# Fitting a minibinder to an AraC-type ligand-binding domain

The surface covered by the binder was a largely hydrophobic sheet bordered by a helical stretch carrying arginines. It belonged to the target, a Mesorhizobium protein annotated as a transcription regulator with an HTH AraC-type ligand-binding domain. The 71-residue binder lay against it mainly through helices 1 and 4.

Target sequence: MQQGPSSLMVAALRSIDHLPLEHRDKAWLDWFEELSLSASVDDQPIPRGTMHLRAANATTRLADVSGTPQRIVPMRRDHGILFALIVAGRGRLVAPHQAFDLADGDMMVLGTADDWSMTFRSDFRAFILQAAAGPLGARLGRSGIRLPKVLGV

Starting binder: MKKKKKRRARLLFILLNFVSGLKKPSEVKNIPSDEDKEEVVEFLEDFENEDFEKVLKKLFKYFYEFVKEVF

The two are predicted to dock like this:
Amino acid sequence: MQQGPSSLMVAALRSIDHLPLEHRDKAWLDWFEELSLSASVDDQPIPRGTMHLRAANATTRLADVSGTPQRIVPMRRDHGILFALIVAGRGRLVAPHQAFDLADGDMMVLGTADDWSMTFRSDFRAFILQAAAGPLGARLGRSGIRLPKVLGV
Amino acid sequence: MKKKKKRRARLLFILLNFVSGLKKPSEVKNIPSDEDKEEVVEFLEDFENEDFEKVLKKLFKYFYEFVKEVF
Repeated sequence: MQQGPSSLMVAALRSIDHLPLEHRDKAWLDWFEELSLSASVDDQPIPRGTMHLRAANATTRLADVSGTPQRIVPMRRDHGILFALIVAGRGRLVAPHQAFDLADGDMMVLGTADDWSMTFRSDFRAFILQAAAGPLGARLGRSGIRLPKVLGV
Repeated sequence: MKKKKKRRARLLFILLNFVSGLKKPSEVKNIPSDEDKEEVVEFLEDFENEDFEKVLKKLFKYFYEFVKEVF
């Protein structure tokens, strides 16, 4: 046995697609909140999309998010770190001193205590890894990396 | 997915915890896999050289491989 009992993955997969339509607005917002994010659809009564969310281990979560155009911002209530990969979509990431156009394949590291917004102007799909929070942020800061960090630019 | 993919998926969390300071370098070196040994050596060299763009890109590579297996 290469792994003992301590290697168990907590793998409760959850999906918004099985919920009644009237519950999806709240579920969408609640599940983004688990990632320390807030999603906004200004003139839409019901956010559109699906999210598959599962714990990867005791300290990390994974999400596969597909949605309609909307604005995503950090809740700024904790010091979470997110790795985000844009599988498909077009959007814009804005922070106080930088802005990036987002497209397929873009990779970024985001702090959920930081001041940024991400607006998708198209349907999108993204993978999100929520990492263990404070120690990673401190390590990146000591290394001179400032968030949000878009890789390859 | 074969044993190789599951082993590489677990590597993501070992290396992420190392970058976060939750694991010591000795703990990373003490869990080698023959197939991943060269990649781990290169990762640790990039980290020691403070080439964090390469470090983060490798973490994203492992992240992408893992998410394809769990969704």

Every structure and binding effect here came from a prediction model, not a laboratory test. All mutations were in the binder, and each mutant was compared with the parent, meaning the best design up to that point.

## 1. p.Phe60Ala

In the model, p.Phe60Ala made the binder stickier toward the target, and this mutant became the parent. In helix 4, phenylalanine had spread over target Phe83, Ala84, Leu85, Met107, Met108 and Leu151. Alanine kept only Phe83 and Met107, but binder Leu56 now reached target Leu140, and binder Phe63 reached target Met107. Removing bulk probably let the helix settle better.

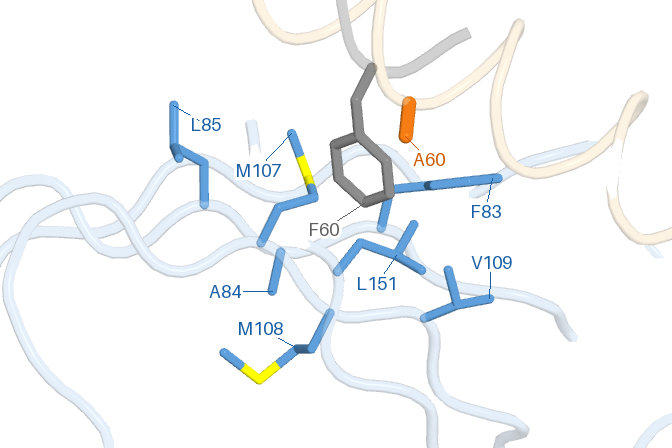
Here p.Phe60Ala is shown near target Phe83, Leu85 and Met107, with the old side chain gray, the new one orange and target residues blue. Here and below, any dashes link polar atoms that lie close in one sampled model; the description keeps to bonds found in a majority of the models.

## 2. p.Val19Leu

The p.Val19Leu mutant's predicted affinity seemed about the same as the parent's. Valine in helix 1 had only grazed target Pro135 and Leu136. Leucine packed against Leu136, with backbone hydrogen bonding to target Leu136 and Gly137, but binder Ala60 lost target Met107. The changes may have cancelled, and the parent stayed.

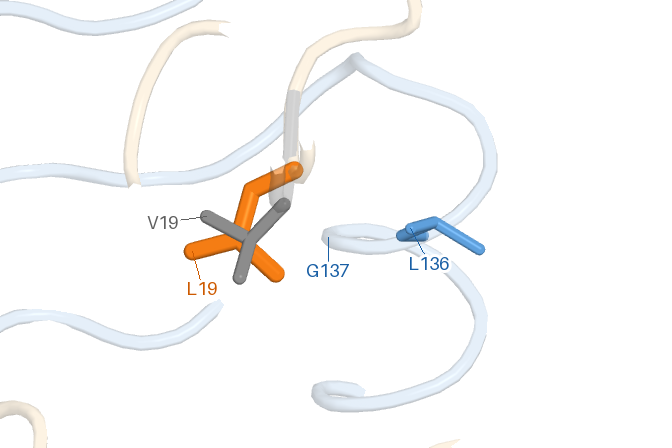
The p.Val19Leu site is shown with target Leu136 and Gly137.

## 3. p.Ser20Thr and p.Phe52Leu

Given p.Ser20Thr and p.Phe52Leu, the model expected improved binding, and both were kept. In helix 1, threonine hydrogen-bonded to and rested against target Thr59, which serine had scarcely met. In helix 4, leucine retained target Arg139, Leu140 and Ile145 while releasing Leu136 and Ser143. Threonine's extra methyl may have steadied its hydroxyl, though either mutation could have supplied the gain.

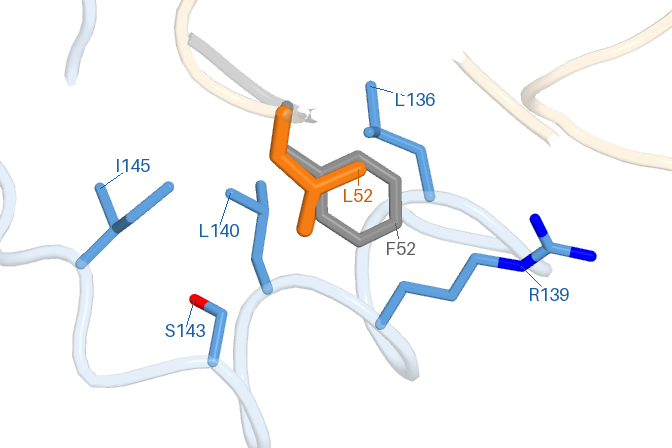
This view shows p.Phe52Leu beside target Arg139, Leu140 and Ile145.

## 4. p.Leu22Glu and p.Phe47His

Together, p.Leu22Glu and p.Phe47His were predicted to disfavor binding strongly, and were dropped. Leucine, in a loop, had lain against target Asn57 and Thr59; glutamate hardly reached them. In helix 3, histidine added a hydrogen bond to target Arg139 but lost target Pro135. The new bond apparently could not repay the lost nonpolar cover.

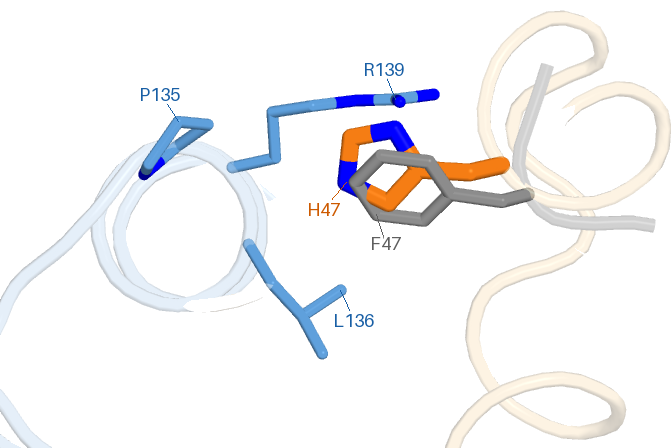
Target Pro135, Leu136 and Arg139 appear with p.Phe47His.

## 5. p.Phe13Ala and p.Leu56Val

As modelled, p.Phe13Ala with p.Leu56Val left the binder less sticky, so the parent stood. Alanine in helix 1 gave up the ring's hold on target Ala56 and Leu62. Valine in helix 4 kept target Leu140 and added Val109. The missing ring was the more obvious cost, but was not tested alone.

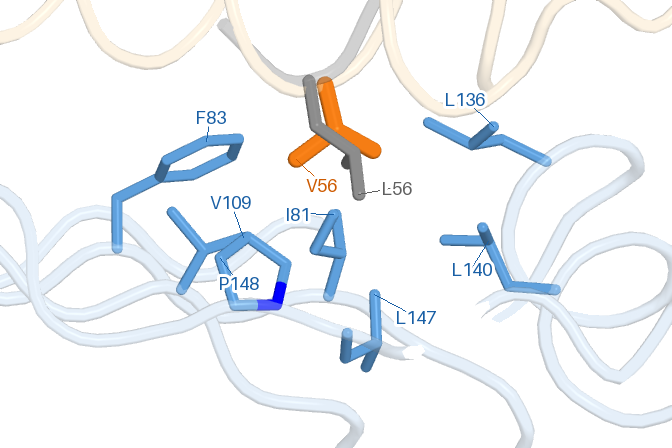
The close-up places p.Leu56Val near target Phe83, Val109 and Leu140.

## 6. p.Ala9Asn and p.Leu52Ser

With p.Ala9Asn and p.Leu52Ser, computed affinity fell far below the parent's, and neither was kept. Position 9, in helix 1, had no stable target contact either way. Serine hydrogen-bonded to target Ser143 but let go of Arg139 and Leu140, and the binder shifted. Serine was probably too small and polar to cover that patch.

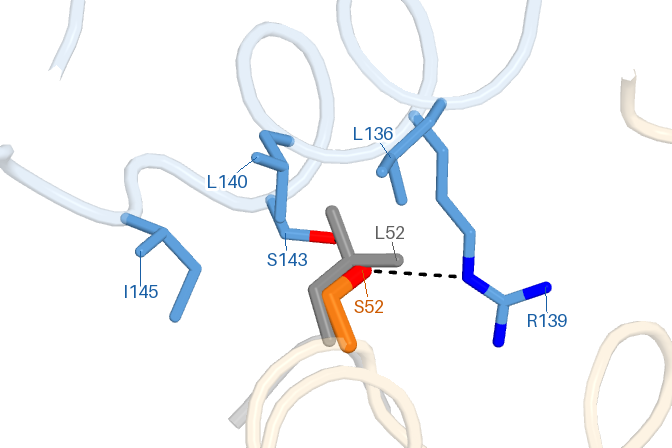
Here p.Leu52Ser is drawn with target Arg139, Leu140, Ser143 and Ile145.

## 7. p.Leu22His and p.Phe63Met

For p.Leu22His with p.Phe63Met, the model expected greatly diminished binding, and the parent remained. Histidine kept target Asn57 but lost Thr59, as did neighboring binder Thr20. Methionine in helix 4 retained phenylalanine's partners, target Phe83, Met107 and Phe127 through Leu129, and added Ala84. Either the loosened loop or the exchange of a rigid ring for a flexible chain could have been responsible.

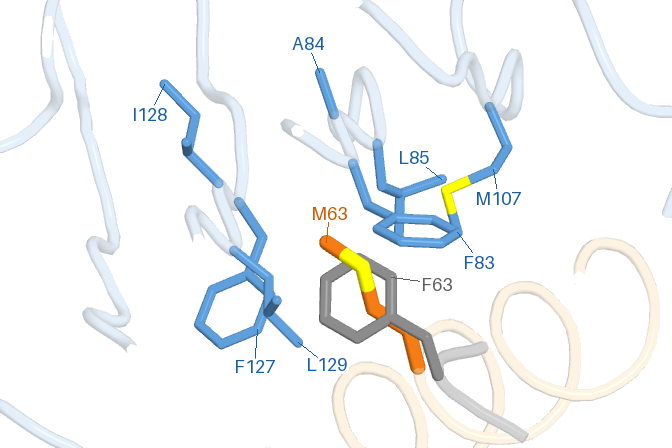
This view shows p.Phe63Met among target Phe83, Met107, Phe127 and Leu129.

## 8. p.Phe47Gln and p.Ala60Tyr

Within the binding region, p.Phe47Gln and p.Ala60Tyr weighed heavily against predicted binding, and were discarded. Glutamine preserved the backbone hydrogen bond to target Arg139 but none of the ring's packing. Tyrosine hydrogen-bonded to the backbone of target Gly105 and lost Phe83. The binder shifted, pulling its Leu12 and Phe13 from their partners, perhaps because position 60 was crowded again.

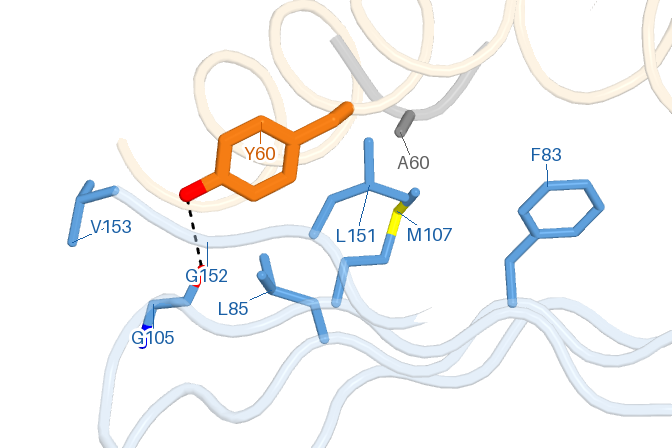
The p.Ala60Tyr site is shown with target Phe83, Gly105, Met107 and Gly152.

## 9. p.Tyr64Lys and p.Phe71Tyr

In the prediction, p.Tyr64Lys and p.Phe71Tyr rendered the binder stickier, and the pair was carried forward. Lysine in helix 4 traded target Leu85 for packing and a backbone hydrogen bond at Val153. The terminal tyrosine kept target Phe127 and added Val87 and Arg125. Both have nonpolar bodies with polar tips, which may suit the rim of a hydrophobic patch.

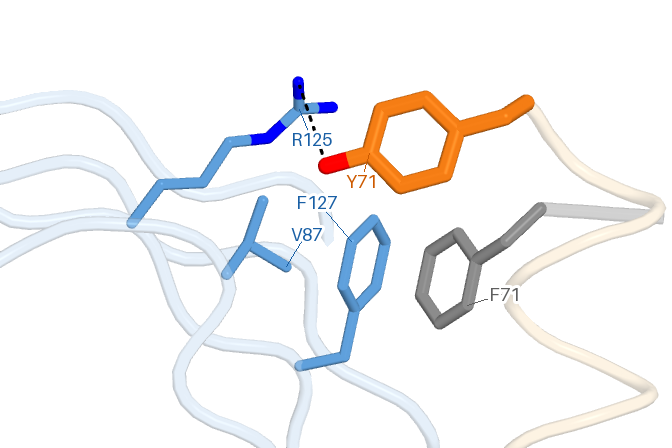
With the old binder laid onto the new pose, p.Phe71Tyr appears beside target Val87, Arg125 and Phe127.

## 10. p.Glu50Asp and p.Lys61Arg

The mutant bearing p.Glu50Asp and p.Lys61Arg roughly matched the parent in predicted affinity and did not replace it. Glutamate, in a loop, had formed salt bridges with target Arg139 and Arg142; the shorter aspartate reached only Arg139. Position 61, in helix 4, merely brushed target Val153 either way. The Arg142 bridge looked dispensable.

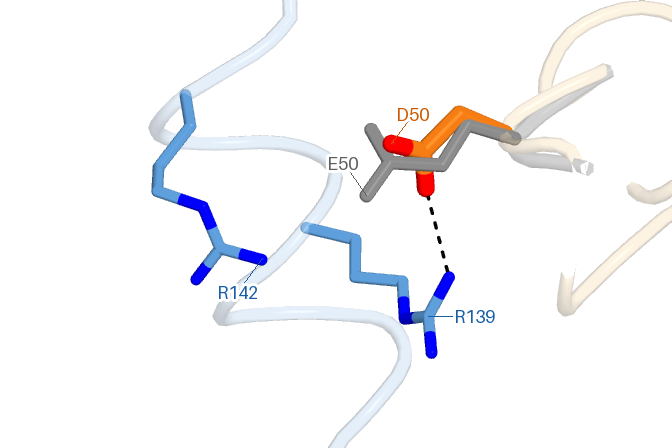
Target Arg139 and Arg142 are drawn with p.Glu50Asp.

## 11. p.Phe13Tyr and p.Leu59Phe

Given p.Phe13Tyr and p.Leu59Phe, the model anticipated much weaker binding, and both were set aside. Tyrosine kept target Ala56 but exchanged Leu62 for Leu8. In helix 4, phenylalanine met target Phe83 just as leucine had. Binder Thr20 and Leu22 came away from target Thr59, so the added bulk may have disturbed the seating of helix 1.

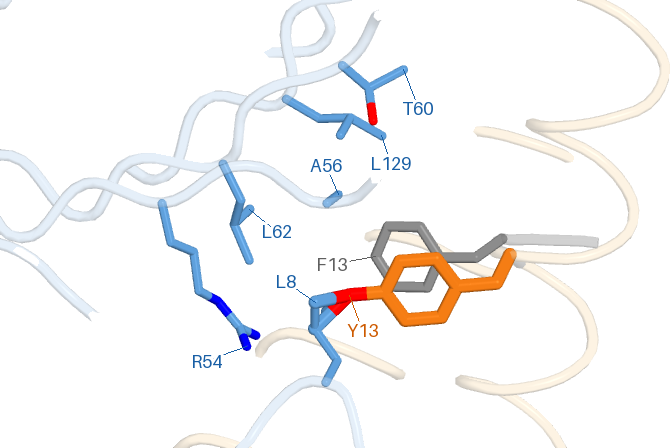
The close-up shows p.Phe13Tyr near target Leu8, Ala56 and Leu62.

## 12. p.Asn17Gly

In helix 1, p.Asn17Gly had an essentially neutral influence on predicted binding, leaving the parent in place. Glycine removed asparagine's hydrogen bond to target Asn57. That bond probably contributed little, as is common where water can substitute.

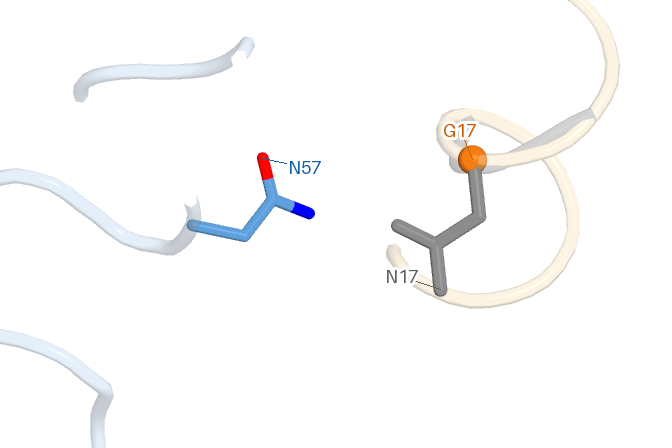
Here p.Asn17Gly is shown beside target Asn57.

## 13. p.Phe18Trp and p.Ala60Leu

By the model's account, p.Phe18Trp and p.Ala60Leu made the binder less sticky, and neither was retained. In helix 1, phenylalanine had only skimmed target Pro135, and tryptophan found no lasting partner. Leucine reached further than alanine, to target Met108, Val109 and Leu151, but binder Leu56 lost target Phe83 and binder Phe63 lost target Met107. Bulk at position 60 again seemed to come at its neighbors' expense.

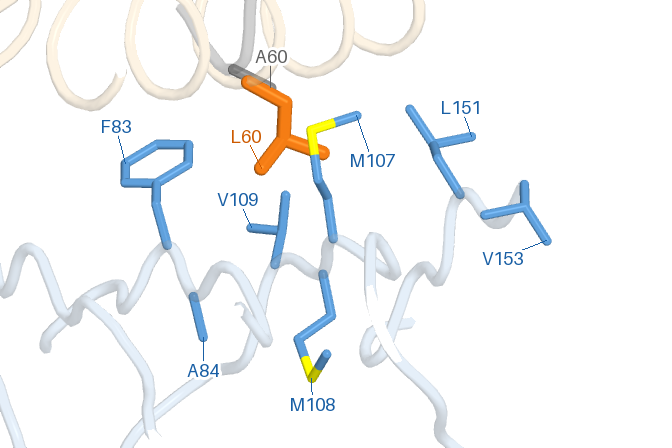
This view places p.Ala60Leu among target Phe83, Met107, Val109 and Leu151.

## 14. p.Val67Met

Computed affinity for the p.Val67Met mutant appeared unchanged, so the parent stayed. Methionine in helix 4 kept target Phe127 and swapped Leu85 for Leu62 and Asp64, suggesting room for a longer chain. Binder Thr20 and Leu22 lost target Thr59 here too, so that loss alone need not mean weaker predicted binding.

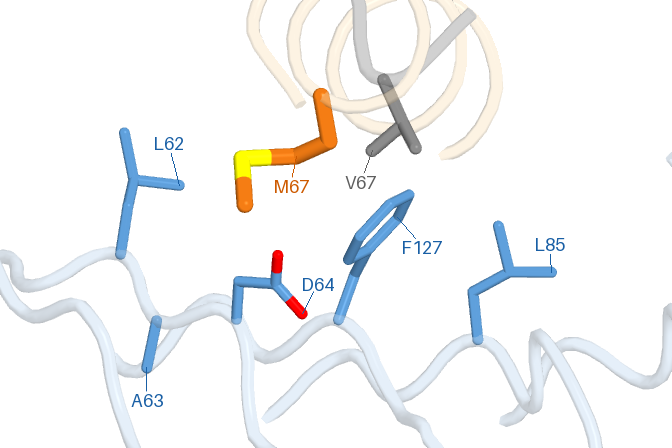
Target Leu62, Asp64, Leu85 and Phe127 appear with p.Val67Met.

## 15. p.Leu22Pro and p.Glu50Asp

With p.Leu22Pro and p.Glu50Asp, the model expected sharply diminished binding, and the mutant was dropped. Proline abandoned target Asn57 and Thr59, while aspartate again bridged only to target Arg139. Because aspartate had been tolerated in mutant 10, proline was the likelier cause, possibly by constraining the loop as well as removing leucine's packing.

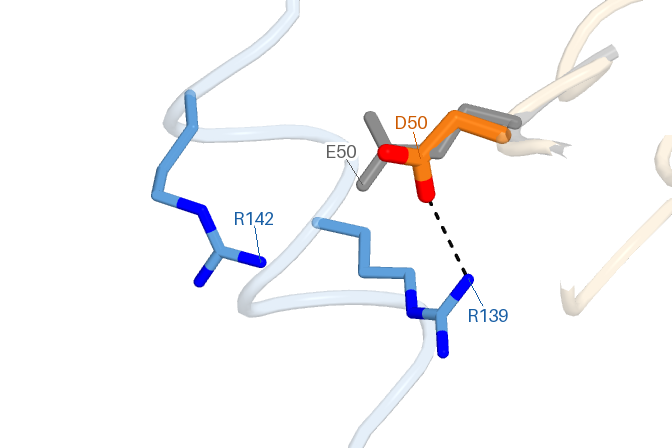
The p.Glu50Asp site is drawn with target Arg139 and Arg142.

## 16. p.Glu48Lys and p.Leu59His

Combined, p.Glu48Lys and p.Leu59His were predicted to disfavor binding severely, and the parent stood. The model could not place this mutant reliably, so its contacts were unknown. Glutamate in helix 3 had paired with target Arg139, which lysine would likely repel. Histidine put a polar ring where leucine had met target Phe83. Either could have hurt.

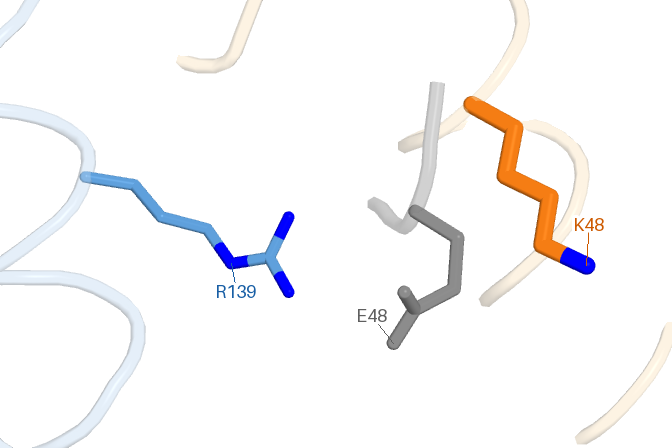
With the mutant laid onto the parent's pose, p.Glu48Lys is shown near target Arg139.

## 17. p.Glu50Gln and p.Leu52Ile

In the model, p.Glu50Gln and p.Leu52Ile left the binder about as sticky as before, and were not adopted. Uncharged glutamine gave up the salt bridges to target Arg139 and Arg142. Isoleucine kept target Arg139 and Leu140 and added Leu136, Ser143 and Ile145. Either wider packing offset the lost charge, or neither mattered much.

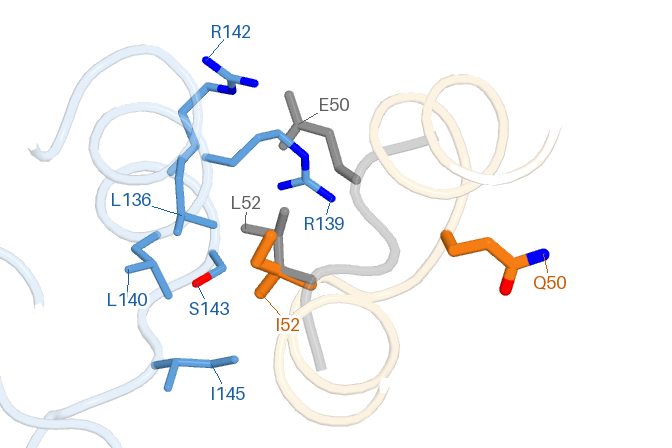
Both p.Leu52Ile and p.Glu50Gln are shown with target Arg139, Leu140, Arg142 and Ile145.

## 18. p.Leu12Val and p.Leu56Met

The p.Leu12Val and p.Leu56Met mutant had far lower predicted affinity than the parent, and was discarded. The shorter valine in helix 1 no longer reached target Leu129. Methionine kept target Leu140 but left Phe83 for Val109 and Ile145. Leucine's shape may have fitted better at either site.

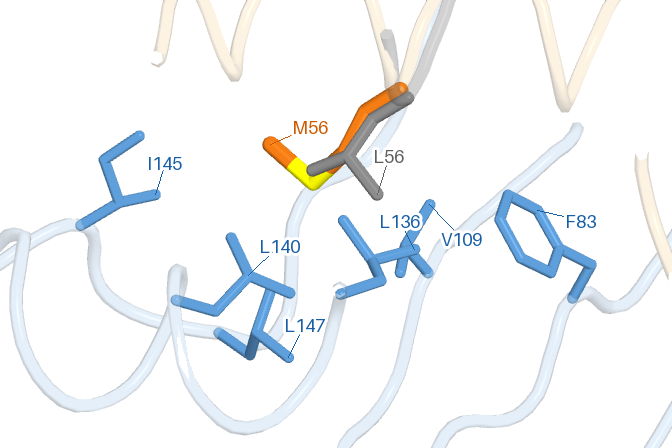
The close-up shows p.Leu56Met among target Phe83, Val109, Leu140 and Ile145.

## 19. p.Leu15Tyr and p.Leu59Ile

Given p.Leu15Tyr and p.Leu59Ile, the model expected improved binding, and both were kept. Position 15, in helix 1, held no consistent target contact before or after, and isoleucine met target Phe83 as leucine had. Elsewhere, binder Thr20 gained target Ala131, and binder Lys64 gained target Leu85 and a hydrogen bond to the Gly105 backbone. The mutations' own contacts did not explain the gain; it may have been indirect.

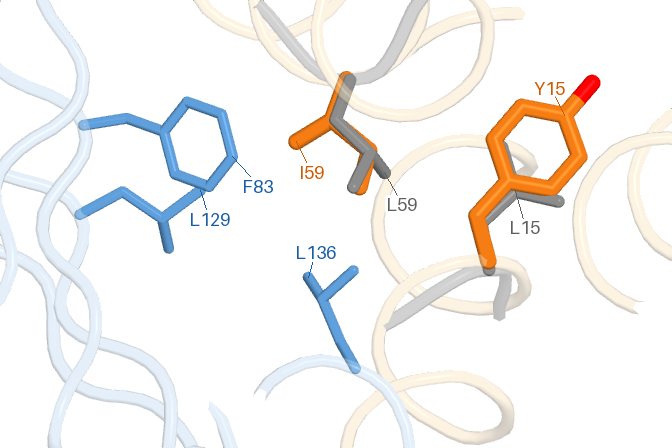
Here p.Leu59Ile and p.Leu15Tyr appear with target Phe83, Leu129 and Leu136.

## What this target wanted

Mutant 19 was the best overall, with a confidently modelled interface and far better predicted binding than the start. It carried p.Leu15Tyr, p.Ser20Thr, p.Phe52Leu, p.Leu59Ile, p.Phe60Ala, p.Tyr64Lys and p.Phe71Tyr.

Final binder: MKKKKKRRARLLFIYLNFVTGLKKPSEVKNIPSDEDKEEVVEFLEDFENEDLEKVLKKIAKYFKEFVKEVY

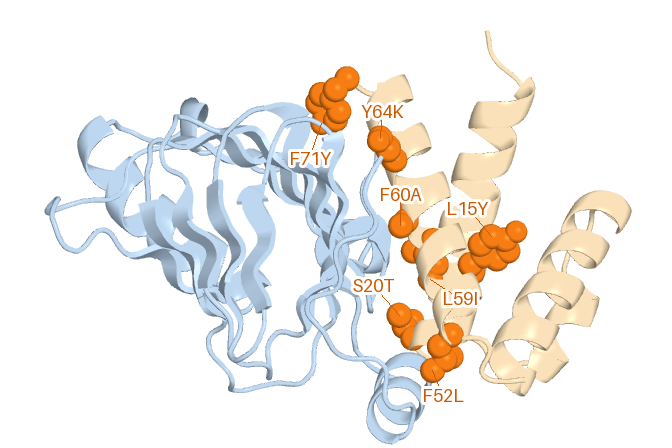
The whole final complex shows the target in pale blue and the binder in pale orange, with side chains that differ from the start as orange spheres.

The predictions favored a hydrophobic helix 4 over target Phe83, Met107 and Phe127: branched aliphatic residues at binder positions 56 and 59, phenylalanine at 63, and valine or methionine at 67. The clearest preference, and the only gain isolated by a single mutation, was for small alanine at 60. Polar-tipped Lys64 and Tyr71 were favored as a pair.

On the flanks, the predictions favored binder Phe13 against target Ala56 and Leu62, and binder Thr20 and Leu22 at target Thr59. Around target Arg139, they favored binder Phe47, Glu48, and leucine or isoleucine at 52. Binder positions 17 and 50 were forgiving.

They argued against bulk at 60, rings at 59, polar replacements at 47 and 52, positive charge at 48, and giving up Leu12, Phe13, Leu22 or Leu56, although each of these warnings came from paired mutations. Overall, the model rewarded well-fitted nonpolar packing more than extra bulk or added hydrogen bonds.